Designing a minibinder against an Armatimonadota cupin domain

The chemical problem at this site was to fit a helical binder to a surface of strands and loops that mixes nonpolar rings, amide side chains, charged groups and exposed backbone. Such a surface offers both hydrophobic packing and hydrogen bonds, but burying a polar group without a partner carries a cost. The target was a cupin domain-containing protein from an Armatimonadota bacterium, possibly just one domain of it, and the binder had 82 residues. All structures and binding outcomes here came from computation, and none was measured.

Target sequence: MAKISIDSLVEFGDTFVRKNLADIPELQMNLVTLPAGQSLPAHNANSNVRLLVLQGELTVDVAGDMITLGVHEMADTTTGTPMQIMNKSAVDTAFLVIKTPNPES

Starting binder sequence: MSIEEEIEELRRRIAEAAAKSPEIKEIFERLSKKRAFRVNLKQVVEYLREGLSLDEVVEGFEFLGLSKKFTKLLKAYAEAQR

Predicted structure:
Amino acid sequence: MAKISIDSLVEFGDTFVRKNLADIPELQMNLVTLPAGQSLPAHNANSNVRLLVLQGELTVDVAGDMITLGVHEMADTTTGTPMQIMNKSAVDTAFLVIKTPNPES
Amino acid sequence: MSIEEEIEELRRRIAEAAAKSPEIKEIFERLSKKRAFRVNLKQVVEYLREGLSLDEVVEGFEFLGLSKKFTKLLKAYAEAQR
Repeated sequence: MAKISIDSLVEFGDTFVRKNLADIPELQMNLVTLPAGQSLPAHNANSNVRLLVLQGELTVDVAGDMITLGVHEMADTTTGTPMQIMNKSAVDTAFLVIKTPNPES
Repeated sequence: MSIEEEIEELRRRIAEAAAKSPEIKEIFERLSKKRAFRVNLKQVVEYLREGLSLDEVVEGFEFLGLSKKFTKLLKAYAEAQR
């Protein structure tokens, strides 16, 4: 049994930071921090993706549908869906990216 | 050329590049059976259609963390293009 303190791992840089929390065949989980006003490039989901906001606010484009997520809100999408993760807010944002199955396996 | 034809052509070229190394060939054989593989191929084709160079596509995959193993396949292909 291992304890992971996610709050202690949150770290903001000049651009997004990604830290892996789980990497097993069934599941990949990453902690991502995205500074205020920054966006990640658009791409197609390569697995079933769940985004869970831990602090701040995200705007996510899922196949043309814009969704705003605050603390403890979650969105999901399926493999092949075009998506873009953006922080359009004035607040540095931390969130989990959970992929099932692990796209690496 | 249709996107489907571009995806199949890319797959073929990646396979050819991967065959030059036993390590890379093994990665190709394992990944090519996964649903994520075709999604990643389509993503490459779409980035190339947007005007990104192959090197810029590799950088994008590394930046987004889309797949480390697939990125190794792309790097082998990029090397073969030189």

A script chose the edits. Each variant was built on, and compared with, the best design up to that point, called the parent.

The first variant carried S67V. Binder Ser67, in the loop between helices 4 and 5, hydrogen-bonded to target Glu104. The edit was predicted to be highly damaging and was dropped. The model could no longer place the binder with confidence, so there were no new contacts to read. Valine has no hydroxyl to offer a carboxylate, which may explain the loss, although its branched side chain could also have strained the loop.

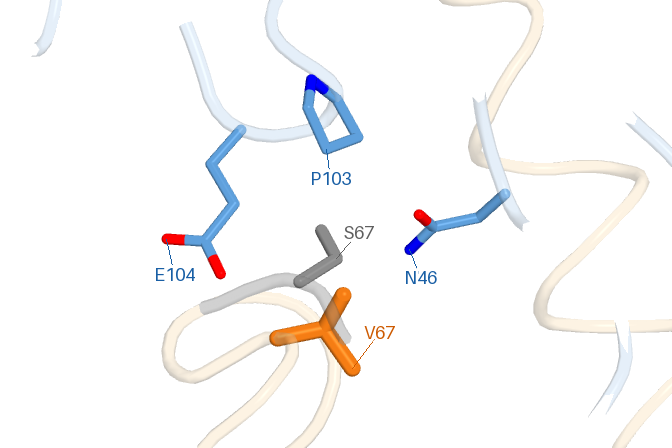
S67V is shown near target Asn46, Pro103 and Glu104, with the old side chain in gray, the new one in orange and target residues in blue. The close-ups each come from a single predicted structure, whose polar contacts are dashed; the description keeps to bonds found in a majority of the models.

K34F/L64I/K68L changed three binder positions at once. Lys34, in a loop, lay against target Ser105; Leu64 in helix 4 rested on target Pro41 and His43; and Lys68 in helix 5 bonded through its backbone to target Glu104. This variant was far less likely to bind, by the model, and was discarded. No reliable arrangement of the complex emerged. Removing positive charge near the glutamate or reshaping the leucine could have been responsible, but the edits could not be separated.

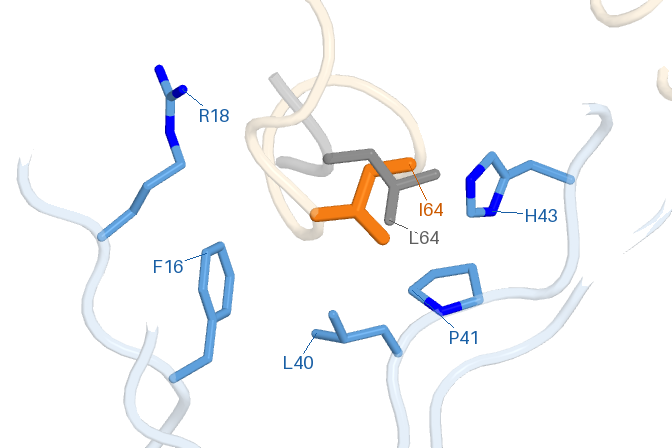
The L64I edit is shown with target Phe16, Arg18, Leu40, Pro41 and His43.

In A36T/K42N/L64W, the Leu64 that met target Pro41 and His43 became tryptophan. Of the other two binder residues, both in helix 3, Ala36 touched target Asn46 and Lys42 had no persistent contact. The set was predicted to be severely deleterious and was not kept. Its binding geometry was too uncertain to interpret. A bulky indole might have crowded the leucine's place, though threonine and asparagine also favor helices less than the residues they replaced.

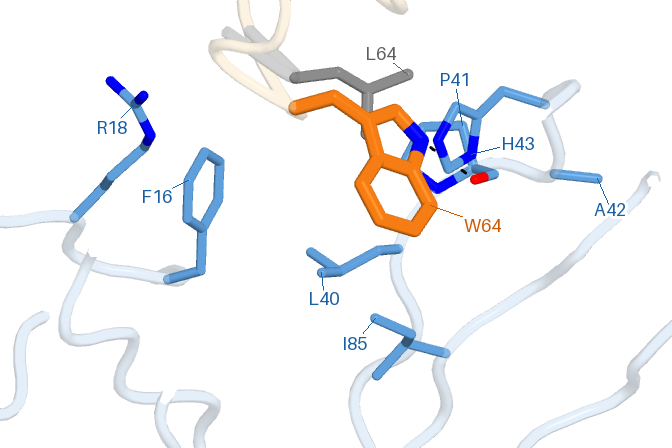
The L64W edit is shown among target residues including Phe16, Leu40, Pro41, His43 and Ile85.

R35H/F63E/K69E followed. Binder Arg35 in helix 3 leaned on target Thr79 and bonded to its backbone. Binder Phe63 in helix 4 nestled against target Phe16, Leu40 and Pro41, with a backbone bond to target Arg18, while binder Lys69 in helix 5 hydrogen-bonded to Glu104. The combination was predicted to be very harmful, and the parent stayed. Again the model found no dependable placement. Putting one carboxylate on a nonpolar patch and another beside a glutamate would plausibly be costly, but no single edit could be blamed.

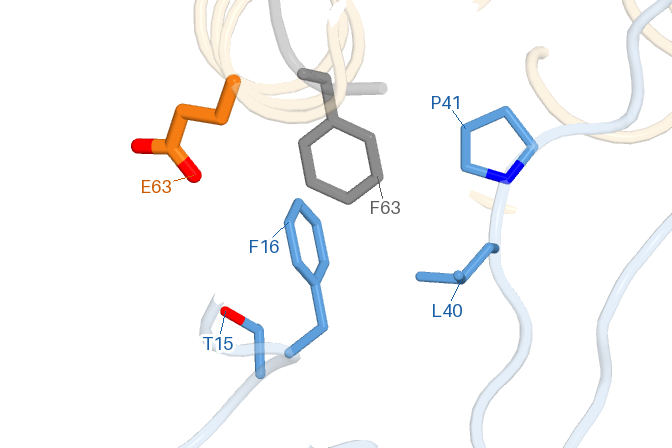
The F63E edit is shown with target Thr15, Phe16, Leu40 and Pro41.

F63Y added only a hydroxyl to the binder ring that sat on target Phe16, Leu40 and Pro41. It was predicted to be neutral and was not adopted. Tyr63 kept Phe16, Pro41 and the backbone bond to Arg18, while the Leu40 contact disappeared. Retaining the aromatic ring probably preserved most of the useful packing.

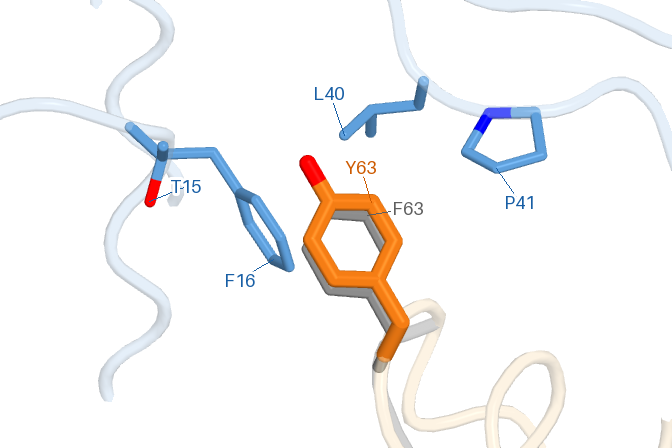
F63Y is shown beside target Thr15, Phe16, Leu40 and Pro41.

G60M put a side chain on binder Gly60, a helix 4 residue with no lasting target contact. The edit was predicted to be beneficial, and this variant became the parent. Met60 reached target Pro41, joining binder Phe63 and Leu64 around that ring. A flexible nonpolar chain suits a proline surface, and replacing glycine may also have steadied the helix.

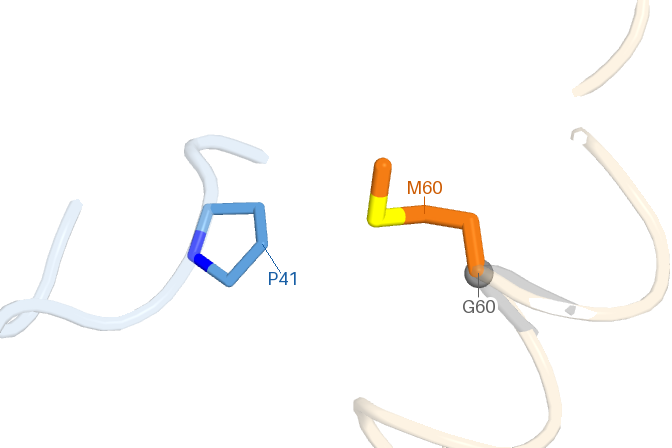
G60M is shown with target Pro41.

K68T altered binder Lys68, whose link to target Glu104 ran through its backbone. The model predicted the edit to be tolerated, without a gain, so lysine remained. Thr68 preserved the backbone bond and added a side-chain hydrogen bond to the same glutamate. The extra bond may have done little more than replace interactions with water.

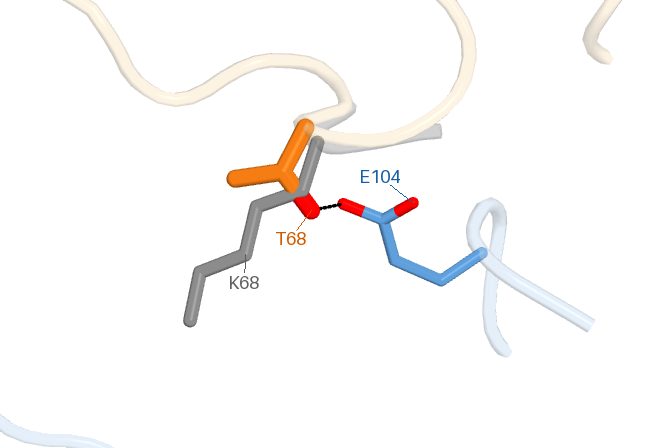
K68T is shown with target Glu104.

K34N shortened binder Lys34, which in this parent touched target Ser105 and bonded to its backbone. It was predicted to be advantageous and was carried forward alongside Met60. Asn34 bonded to the backbones of target Asn102 and Ser105 and to the serine side chain, and it lay against Pro103 and Ser105. Elsewhere, binder Arg35 stopped packing against target Thr79. A short amide that both donates and accepts hydrogen bonds seemed to fit the target's tail better than a long cation.

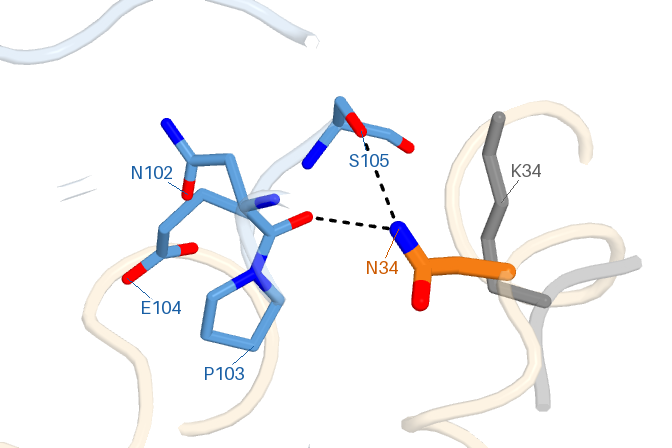
K34N is shown with target Asn102, Pro103, Glu104 and Ser105.

The next variant was E46I/L64I/K69H. Binder Glu46 in helix 3 hydrogen-bonded to target Asn44, binder Leu64 covered Pro41 and His43 with a backbone bond to Arg18, and binder Lys69 engaged Glu104. By the model, the result was much less likely to bind, and it was rejected. Ile46 only grazed Asn44, Ile64 retained the leucine's partners, and His69 held Glu104 through its own backbone alone. The bonds from binder Asn34 to the Ser105 side chain and from binder Phe63 to Arg18 also vanished. Losing a polar partner for Asn44 was one plausible cause, and placing beta-branched residues in helices was another.

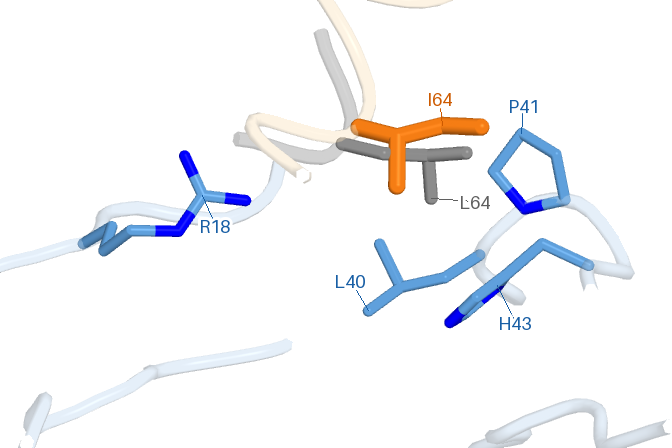
The L64I edit is shown with target Arg18, Leu40, Pro41 and His43.

N34R replaced the binder asparagine that touched target Asn102, Pro103 and Ser105. It was predicted to be harmful, so Asn34 stayed. Arg34 contacted only Ser105, through packing and a bond to its backbone, much as lysine had. Both long, basic residues apparently matched this stretch less well than the compact amide.

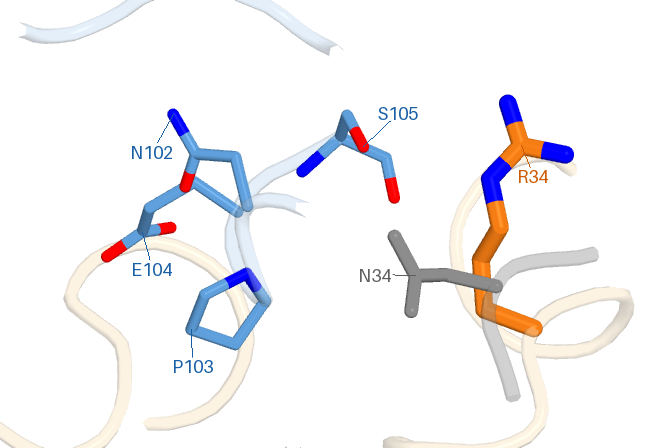
N34R is shown with target Asn102, Pro103, Glu104 and Ser105.

L31N/Y47W/F63Y spanned three binder helices. Leu31 in helix 2 rested against target Glu104, Tyr47 in helix 3 bonded to the backbone of target Ala42, and Phe63 lay on Phe16 and Pro41 with its backbone bond to Arg18. Together the edits were predicted to be helpful, and all three entered the parent. Asn31 scarcely reached Glu104, Trp47 traded the Ala42 bond for packing against target His43, and Tyr63 added a hydrogen bond to target Thr15. Binder Asn34 lost its bonds to Asn102 and the Ser105 side chain. The broader ring at His43, the new hydroxyl bond or less nonpolar surface beside the glutamate might each have contributed. None could take the credit, and F63Y alone had made no difference in an earlier parent.

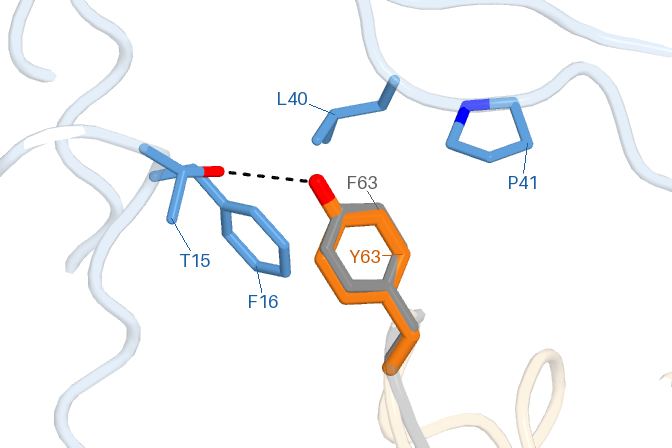
The F63Y edit is shown with target Thr15, Phe16, Leu40 and Pro41.

In N34K/N40V/G65N, binder Asn34 by now only brushed target Pro103 and Ser105, binder Asn40 in helix 3 hydrogen-bonded to target Asn46, and binder Gly65, in a loop, barely reached target Arg18. The variant was predicted to be strongly deleterious and was set aside. Lys34 bonded to the Ser105 backbone, Asn65 met Arg18 and binder Lys68 gained packing on Glu104, but Val40 made no stable contact. Binder Ala36 lost Pro103, Val39 lost Asn46, and Glu62 lost a backbone bond to Arg18. A weakened hold on target Asn46 was a reasonable explanation, though the returning lysine or loss of the glycine's flexibility could have shared the blame.

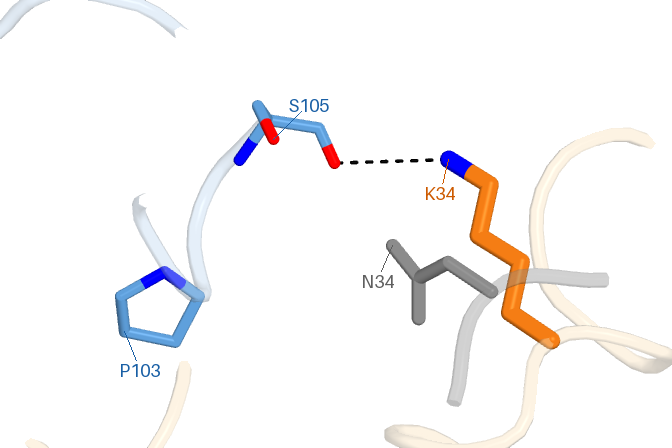
The N34K edit is shown with target Pro103 and Ser105.

V39A trimmed binder Val39, which sat in helix 3 against target Asn46 and Gly80. The edit was predicted to be damaging, and valine was retained. Ala39 still touched Asn46 but no longer reached Gly80, and the backbone bond from binder Glu62 to Arg18 was lost. Because glycine has no side chain to fill the space, the shorter alanine probably left a gap.

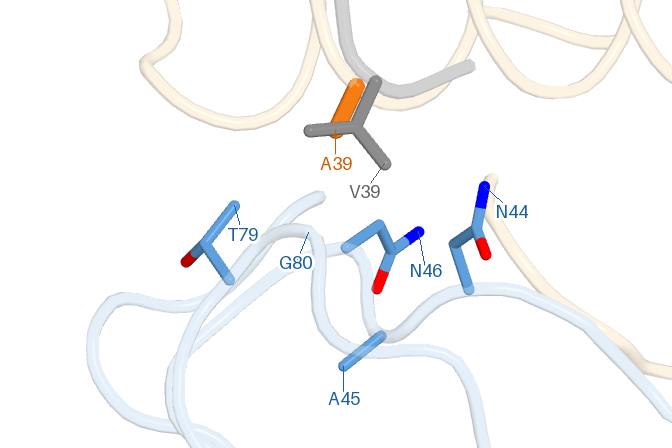
V39A is shown with target Asn44, Ala45, Asn46, Thr79 and Gly80.

K69H was then tried alone. Binder Lys69 bonded to target Glu104 through its own backbone and also to the glutamate's backbone. The edit was predicted to be harmless, and the parent was unchanged. His69 kept the former bond and added side-chain bonding and packing to Glu104, while the Glu62 bond to Arg18 dropped out. This suggested that the heavy loss with E46I/L64I/K69H had come mainly from the other edits, although the parents differed.

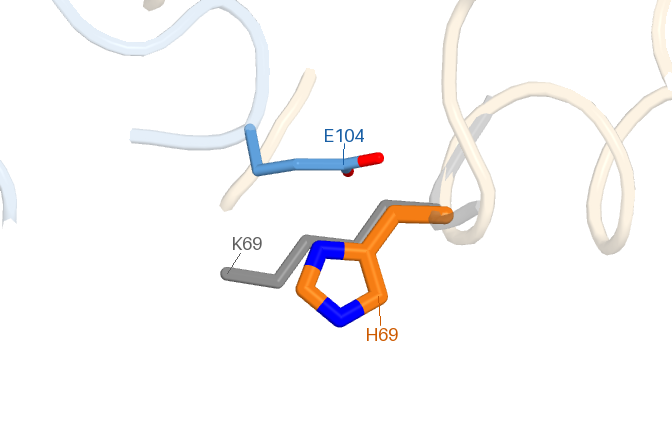
K69H is shown with target Glu104.

K68Y placed a ring at binder Lys68, the residue that held target Glu104 only by a backbone bond. The variant was about as likely to bind as the parent, by the model, and did not replace it. Tyr68 maintained that bond and lay against the glutamate. Binder Asn34 regained its bond to the Ser105 side chain, and Glu62 lost its bond to Arg18. With lysine, threonine and tyrosine faring alike, the backbone appeared to matter most here.

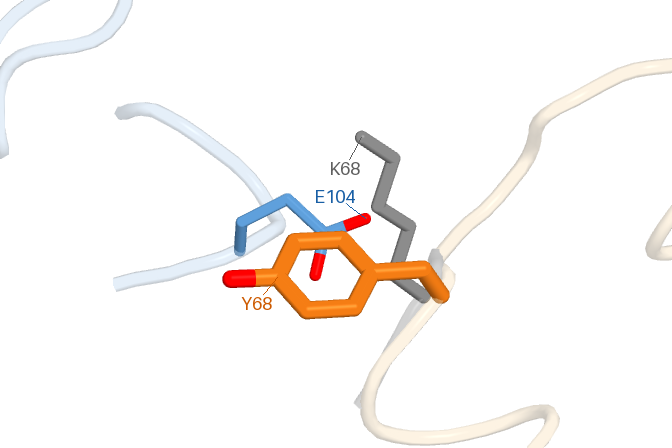
K68Y is shown with target Glu104.

K69Y made the same substitution at binder Lys69, with its bonds to target Glu104. It was predicted to be tolerated but no better, and lysine was kept. Tyr69 retained the bond from its own backbone and packed against Glu104, giving up the bond to the glutamate's backbone. The Glu62 bond to Arg18 disappeared again, and its absence from several neutral variants suggested that it counted for little.

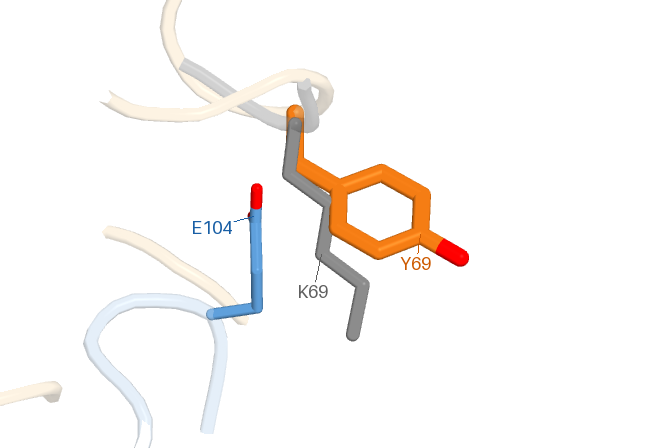
K69Y is shown with target Glu104.

The best design overall carried L31N/K34N/Y47W/G60M/F63Y. It was predicted to bind far better than the starting design, and its modelled interface was confident.

Final binder sequence: MSIEEEIEELRRRIAEAAAKSPEIKEIFERNSKNRAFRVNLKQVVEWLREGLSLDEVVEMFEYLGLSKKFTKLLKAYAEAQR

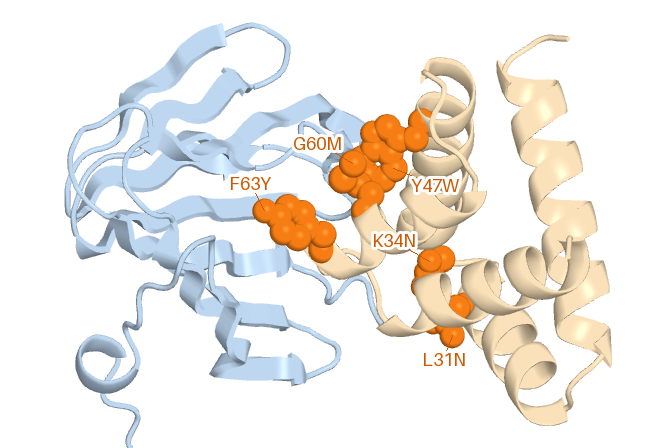
The whole final complex is shown with the target in pale blue, the binder in pale orange and the side chains that differ from the start as orange spheres.

The predictions favored nonpolar cover over target Phe16, Pro41 and His43. On the binder, that meant methionine at 60 and an aromatic ring at 63, with Leu64 and Leu66 alongside and Trp47 supported only as part of a combination. Every variant that replaced Leu64 fared badly, though it was never changed alone. Along helix 3, the predictions favored enough bulk at binder position 39 to reach target Gly80, and they were consistent with keeping binder Asn40, Gln43 and Glu46 as polar partners for target Asn46 and Asn44.

At the target's tail, the predictions favored a small hydrogen-bond donor at binder position 67, with the backbones of 68 and 69 facing Glu104; those two side chains had considerable latitude. Asparagine was preferred to lysine or arginine at binder position 34, although its contacts shifted between designs. The clearest things to avoid were valine at 67, alanine at 39 and long basic residues at 34. On the weaker evidence of combined edits, the predictions also argued against acidic residues at 63 or 69 and nonpolar ones at 40 or 46.